Student: A lone tryptophan sits among the strand and helix residues of this site on acylphosphatase from Bacillaceae. The binder is a nanobody.

The target sequence is: MECWLMKVYGRVQGVGFRYFTQTEALTLNINGWAKNEDDGTVTVYAIGTASSLEAFLTKVETGPPFAKVKKVTVNKQEEWTNPSTFQIR

The starting design is: QVQLQESGGGLVQPGGSLRLSCAASGSIKSIIRMGWYRQAPGKQRELVAAIRRNGTEIYADSVKGRFTISRDNAKNTVYLQMNSLKPEDTAVYYCTARDQEPGKVYWGQGTQVTVSS

Here is the predicted structure of the unmutated complex.
């Protein structure tokens, strides 16, 4: 189990991005949360197996139909707590 | 089959720099990520940095801002530029290539990096 902190840049707020992310996380057995940030980005905190996180990141990079993801940065966390679900914040 | 050929390790003083290289050959069309893991004595292997086929870069928090991963697509080679090296970076560094098939990862033989005065 690993924890990846993703920062998503682009037209990613107000387009159903967090709901899309939650839906994909549930399908892939990813716990965590997604949060809109004041700078227009979305932060995604994701916990899962390495292979599930690879698949999840591909979905995050695609986004829902009206999103335009320009860039995703990923930092692997050394310390983390595992929430029991995937929340929208 | 994928073969990984790595180079560039060595001994360096704290604050110094090294550049690691890893060339991939063979059936590389299914590779979705290349990168570097490291293992210090008595510790588990840990991710250092990786670059995905689409260019997304992944870094461990412990190396963010000091290490940079890059790729030369013409040579199927990835590089790890390691700056501001610390004694804590001392480890065997392994090149890795992740296949699109879940759980399938190729490993290099490892190269020693030692940061010591």

How do they meet?

Tutor: Every structure and binding effect we discuss is a computed prediction, not a measurement. Numbering runs sequentially along each chain, without an antibody scheme. The binder's Arg33 in CDR1 and Arg52, Asn54 and Thr56 in CDR2 face a target helix carrying Glu54 and Glu61. The binder's Ile58 rests against target Trp4 and Val74, while its Tyr59 and Asp61 form backbone hydrogen bonds with a target strand.

Student: Is the R33Y variant going to bind the target worse?

Tutor: Yes, it is predicted to be worse. The binder's Arg33 forms a salt bridge with target Glu54, and with tyrosine no reliable pose emerges. Losing the positive charge is a plausible cause.

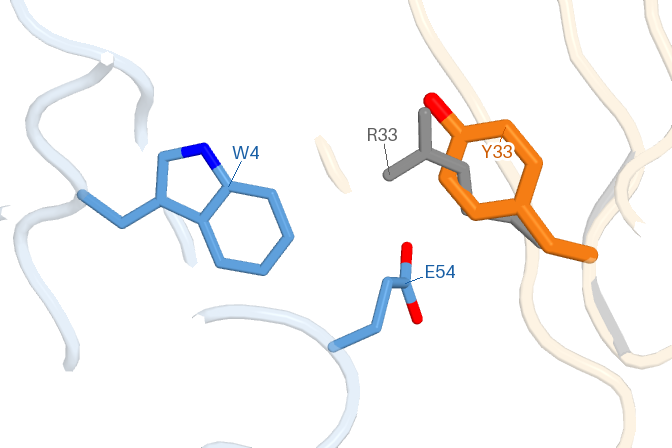
R33Y beside target Trp4 and Glu54, overlaid on the earlier pose, with the old side chain gray, the new one orange and target residues blue. The close-ups each come from a single predicted structure, whose polar contacts are dashed; the text follows the consensus of the predictions, so the two can differ.

Student: Rate R33K as positive, negative, or null for affinity.

Tutor: Positive, by prediction. Lysine keeps the salt bridge to target Glu54, though not arginine's packing. The binder's Thr56 gains contact with target Leu57 and Val72, and its Glu57 pairs backbones with that valine. A like-charge approach between binder Glu46 and target Glu78 disappears, as do Ile58's contact with target Trp4 and Arg52's hydrogen bond to the target backbone. This becomes the best design so far, and each trial builds on whichever design holds that place.

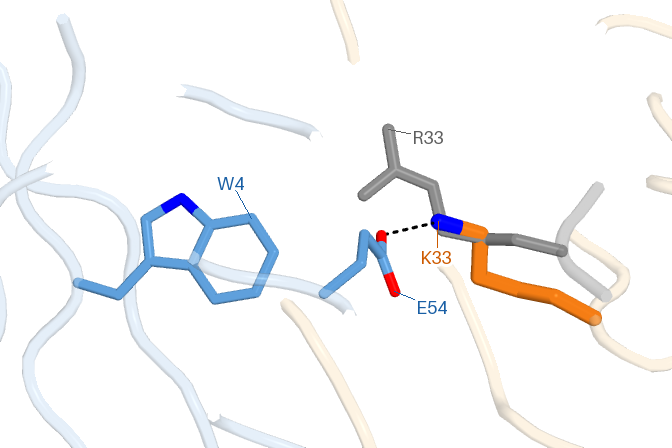
R33K beside target Trp4 and Glu54.

Student: True or false: compared with the best design so far, R52K changes binding very little.

Tutor: False; predicted binding deteriorates sharply. The binder's Arg52 bridges target Glu54 and Glu61, lies against Leu57 and hydrogen-bonds to Thr58. The lysine variant cannot be placed with confidence, suggesting that charge alone is insufficient.

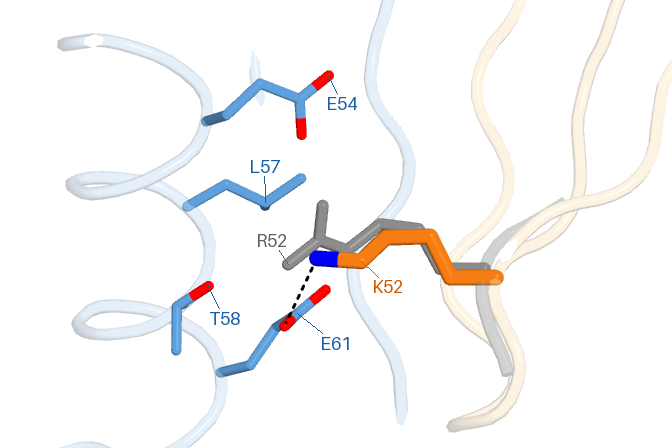
R52K with target Glu54, Leu57, Thr58 and Glu61.

Student: What verdict would you give N54H?

Tutor: Neutral; modelled binding is flat, so asparagine stays. Histidine trades a hydrogen bond to target Glu61 for packing against it, and binder Glu57 loses its backbone bond to target Val72. The new packing may offset those losses.

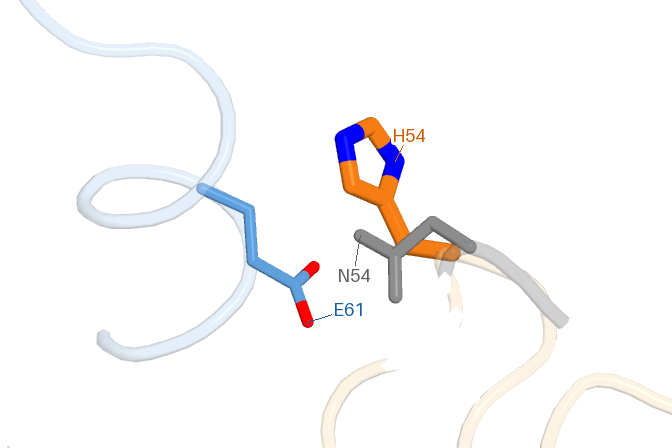
N54H beside target Glu61.

Student: In terms of binding, is R52Q an improvement or a regression?

Tutor: A large predicted regression, with no dependable pose. Glutamine can hydrogen-bond, but it is shorter than arginine and has no charge to pair with the target's glutamates.

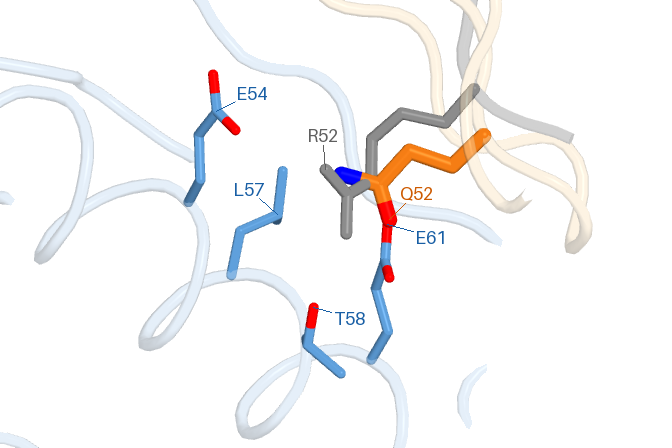
R52Q with target Glu54, Leu57, Thr58 and Glu61.

Student: Is the K33H variant going to bind worse?

Tutor: Yes, far worse in the prediction. Lysine's salt bridge to target Glu54 gives way to an uncertain pose. Histidine is mostly neutral, so, like tyrosine, it probably lacks the charge this position needs.

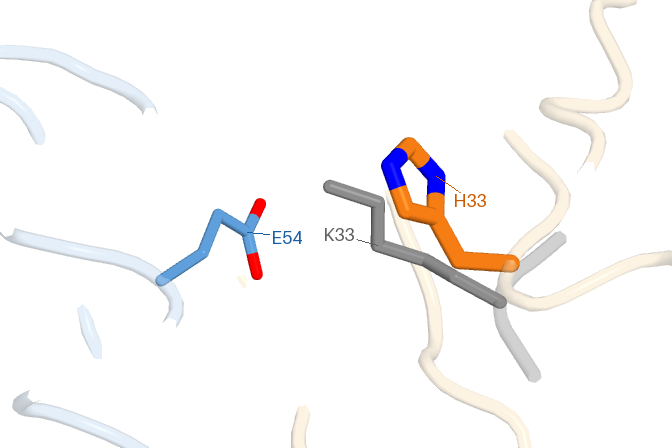
K33H beside target Glu54.

Student: Rate N54E as positive, negative, or null for affinity.

Tutor: Strongly negative, as computed. The binder's Asn54 hydrogen-bonds to target Glu61, whereas the variant finds no convincing placement. Glutamate would put one negative charge beside another, so repulsion is a likely reason.

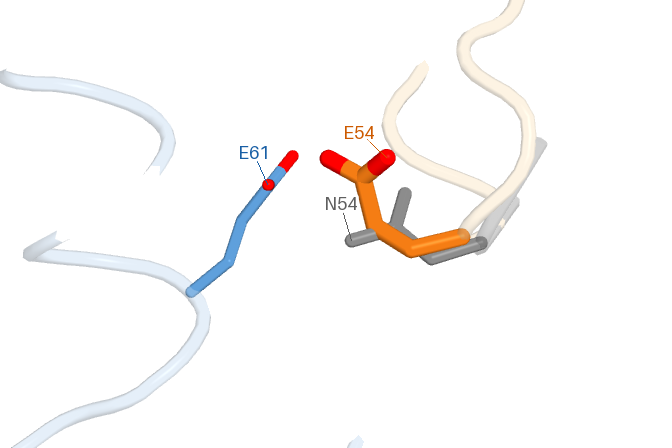
N54E overlaid on the earlier pose, beside target Glu61.

Student: True or false: I32Y changes binding very little.

Tutor: False; predicted binding improves, and the mutation is kept alongside R33K. Ile32, in the binder's CDR1, has no lasting target contact, while tyrosine just grazes target Glu54. Binder Arg52 also regains its hydrogen bond to that glutamate's backbone, so the benefit may be partly indirect.

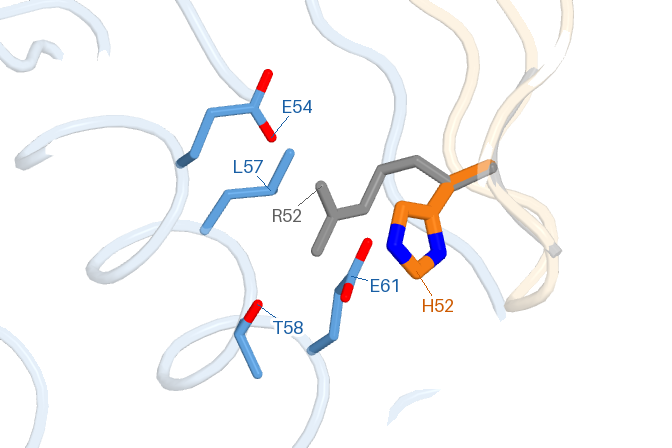
R52H overlaid on the earlier pose, with target Glu54, Leu57, Thr58 and Glu61.



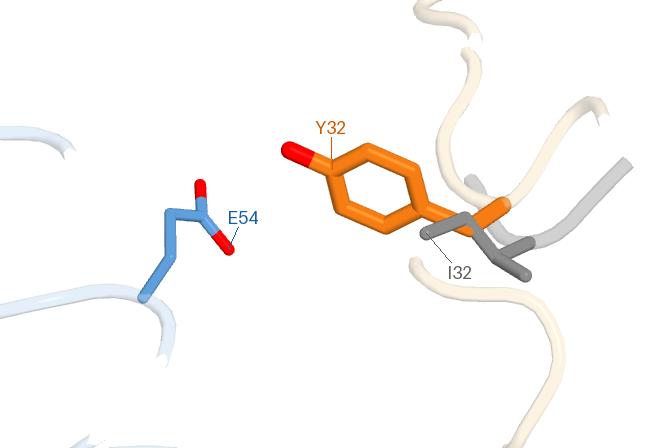
I32Y beside target Glu54.

Student: What verdict would you give R52H, the trial that comes just before I32Y?

Tutor: Unfavourable; predicted binding falls far below that of the design carrying R33K alone, and no clear pose remains. A short, mostly neutral ring probably cannot span target Glu54 and Glu61 as arginine does.

Student: With Tyr32 now in the binder, is R52K an improvement or a regression?

Tutor: A large regression in modelled binding. Arginine's network along the helix is replaced by a hydrogen bond from lysine to target Thr62. The binder's Lys33 also loses its salt bridge to target Glu54, so the disturbance extends beyond the mutated position.

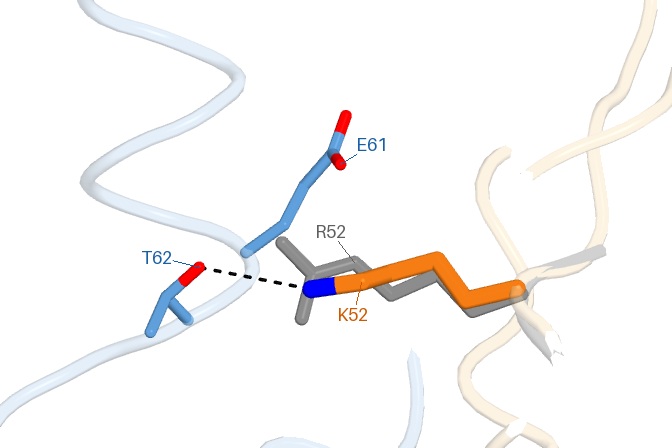
R52K near target Glu61 and Thr62, with the old binder overlaid on the new pose.

Student: Is the R52L variant going to bind worse?

Tutor: Yes, it is expected to be far worse, and its placement is unresolved. Leucine might suit target Leu57, but it offers no polar partner to Glu54, Thr58 or Glu61 on the same helix.

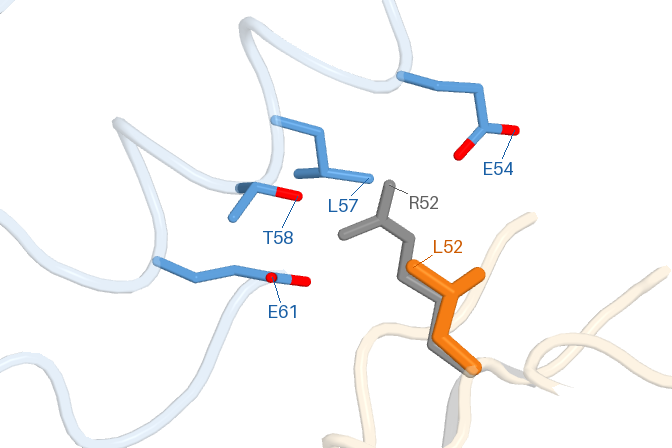
R52L overlaid on the earlier pose, with target Glu54, Leu57, Thr58 and Glu61.

Student: Rate I58A as positive, negative, or null for affinity.

Tutor: Strongly negative, by prediction. The binder's Ile58 sits against target Val74, and with alanine there is no trustworthy pose. A methyl group is probably too small to maintain that hydrophobic contact beside the paired backbones.

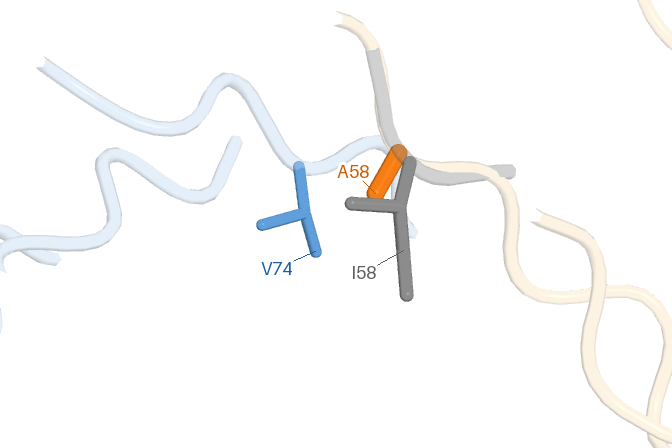
I58A overlaid on the earlier pose, beside target Val74.

Student: True or false: R52M changes binding very little.

Tutor: False; computed binding deteriorates greatly, leaving no settled pose. Methionine is long and flexible, but it cannot reproduce arginine's salt bridges to the target helix. Length without charge appears inadequate too.

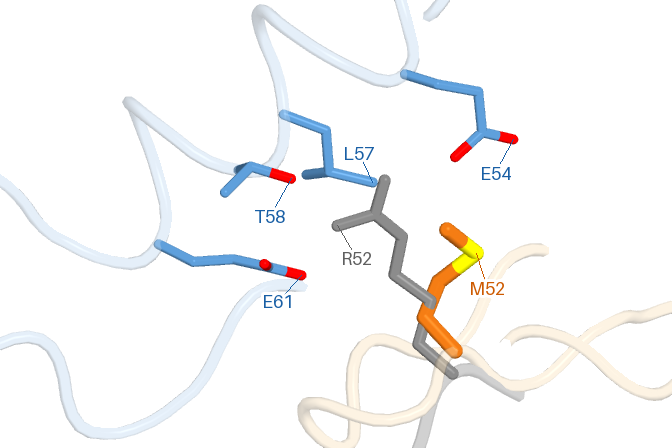
R52M overlaid on the earlier pose, with target Glu54, Leu57, Thr58 and Glu61.

Student: What verdict would you give N54T?

Tutor: Favourable; predicted binding goes up, and the mutation is carried forward. Threonine keeps the hydrogen bond to target Glu61 and also nestles against it, although binder Arg52 loses its bond to the backbone of target Glu54. Asparagine offers the hydrogen bond and histidine the packing, so threonine may gain by supplying both.

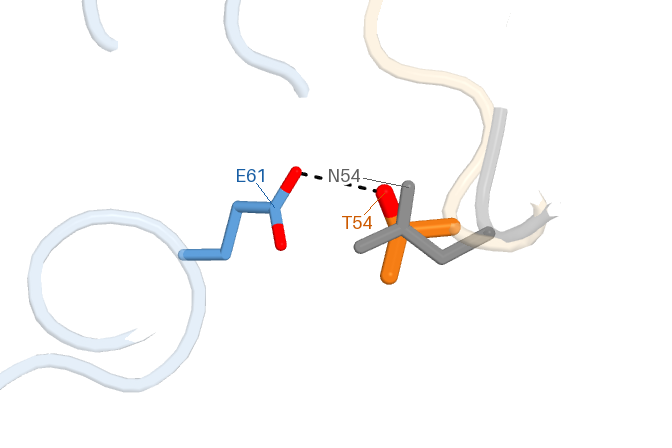
N54T beside target Glu61.

Student: With Thr54 in the binder, is R52K an improvement or a regression?

Tutor: A predicted regression. Lysine retains the salt bridge to target Glu61 but loses the contacts with Glu54, Leu57 and Thr58. The binder's Leu47 and Ile58 gain contact with target Lys76, and its Glu57 pairs with target Lys71, yet these additions apparently fail to compensate.

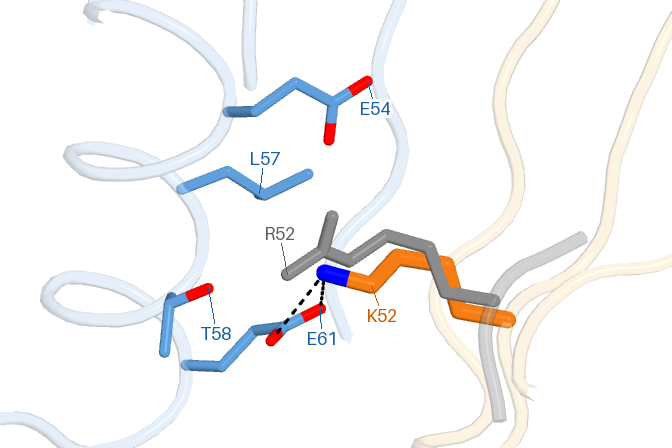
R52K with target Glu54, Leu57, Thr58 and Glu61.

Student: Is the E101V variant going to bind worse?

Tutor: No, about equally in the prediction, so the mutation is not kept. Neither glutamate nor valine at this position in the binder's CDR3 touches the target consistently, which fits the lack of effect.

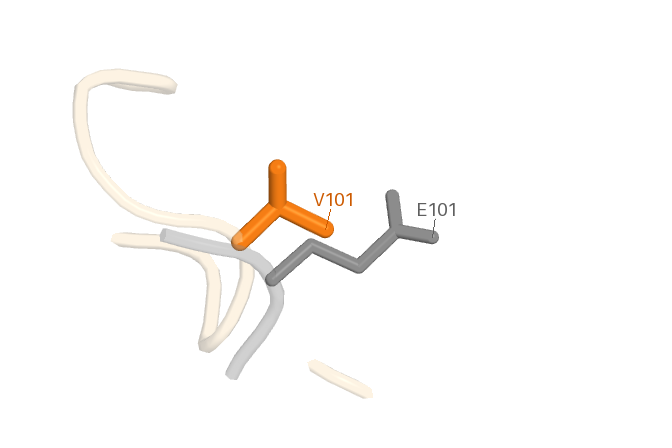
E101V on the binder, with no target residue close enough to draw.

Student: Rate T56F as positive, negative, or null for affinity.

Tutor: Strongly negative, as modelled. The binder's Thr56 fits against target Leu57 and Val72 while hydrogen-bonding to Glu61. The phenylalanine variant has no reliable placement. Its ring lacks the hydroxyl and may be too bulky for the space between helix and strand.

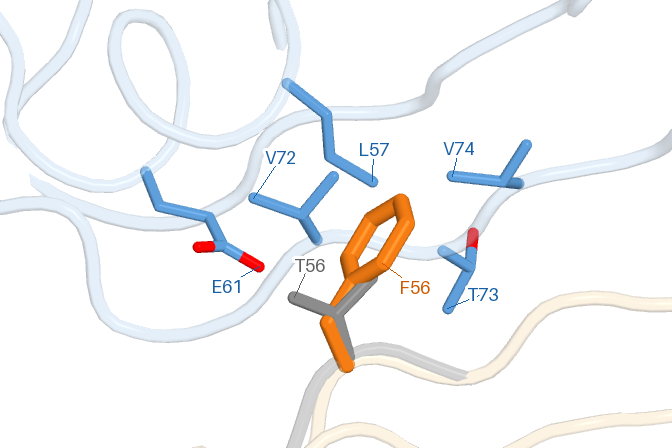
T56F overlaid on the earlier pose, with target Leu57, Glu61, Val72, Thr73 and Val74.

Student: True or false: E57R changes binding very little.

Tutor: True, according to the prediction, and glutamate stays. In the best design so far, the binder's Glu57 makes a backbone hydrogen bond with target Val74, and arginine preserves it. A contact between backbones can plausibly tolerate even a reversal of side-chain charge.

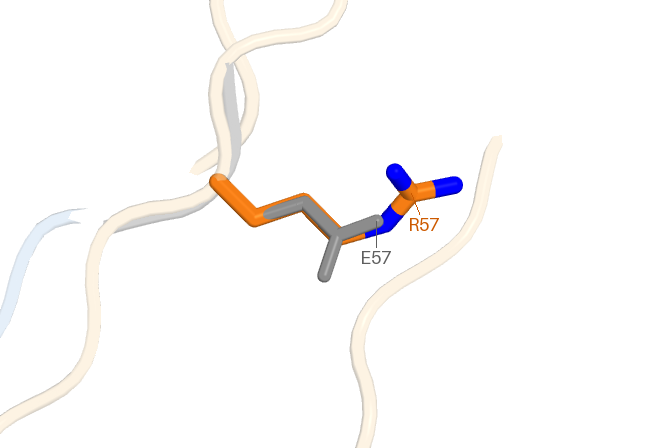
E57R on the binder, with no target residue drawn.

Student: What verdict would you give I58M?

Tutor: Favourable; computed binding goes up, and the mutation is kept. Methionine holds the contact with target Val74 and also reaches Trp4, while the binder's framework Leu47 settles against target Lys76. A longer, unbranched side chain seems to cover this hydrophobic patch better.

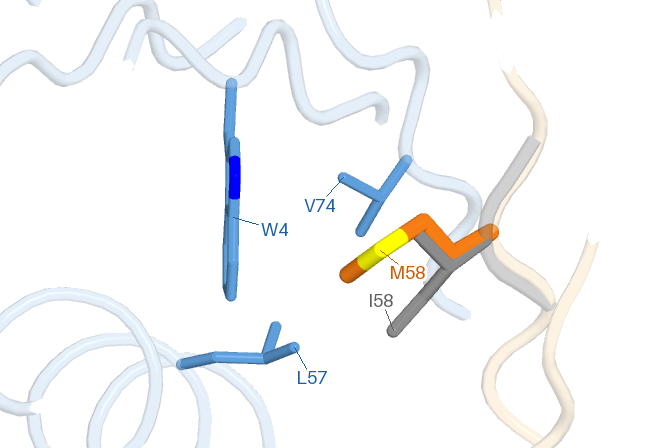
I58M with target Trp4, Leu57 and Val74.

Student: Which design is best overall?

Tutor: The one combining I32Y, R33K, N54T and I58M. It is predicted to bind far better than the starting design, with a confidently modelled interface.

Its sequence is: QVQLQESGGGLVQPGGSLRLSCAASGSIKSIYKMGWYRQAPGKQRELVAAIRRTGTEMYADSVKGRFTISRDNAKNTVYLQMNSLKPEDTAVYYCTARDQEPGKVYWGQGTQVTVSS

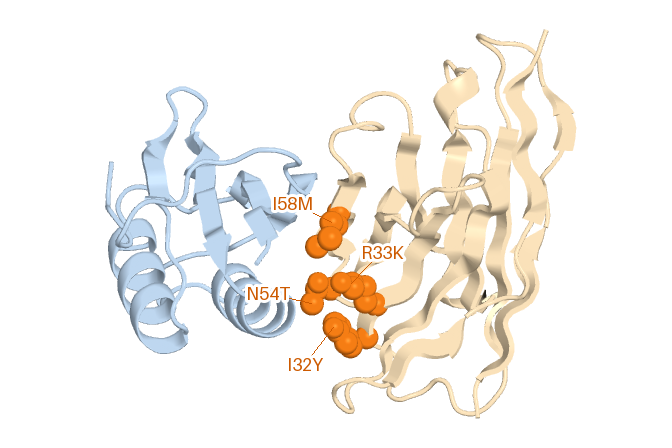
The whole final complex, with the target pale blue, the binder pale orange and the side chains that differ from the start as orange spheres.

Student: What does this target want from a binder?

Tutor: The predictions favour positive charge facing the acidic helix. The binder's Arg52 spans target Glu54 and Glu61, and every replacement tried fares worse, probably because arginine's broad charged tip can engage several partners at once. At binder position 33, lysine is the preferred partner for target Glu54, with Tyr32 resting against the same glutamate.

Around target Glu61, they favour small side chains that both hydrogen-bond and pack, as the binder's Thr54 and Thr56 do. Over target Trp4 and Val74, they favour a sizeable hydrophobic residue at binder position 58, with methionine the best of those tried. The binder's Glu57, Tyr59 and Asp61 hold the target strand at Val74 and Lys76 through their backbones, and the substitutions tried at binder positions 57 and 101 make little difference.

On the binder, the predictions argue against replacing Arg52, even with lysine, and against a neutral ring at 33, a negative charge at 54, a bulky aromatic at 56 or a very small side chain at 58.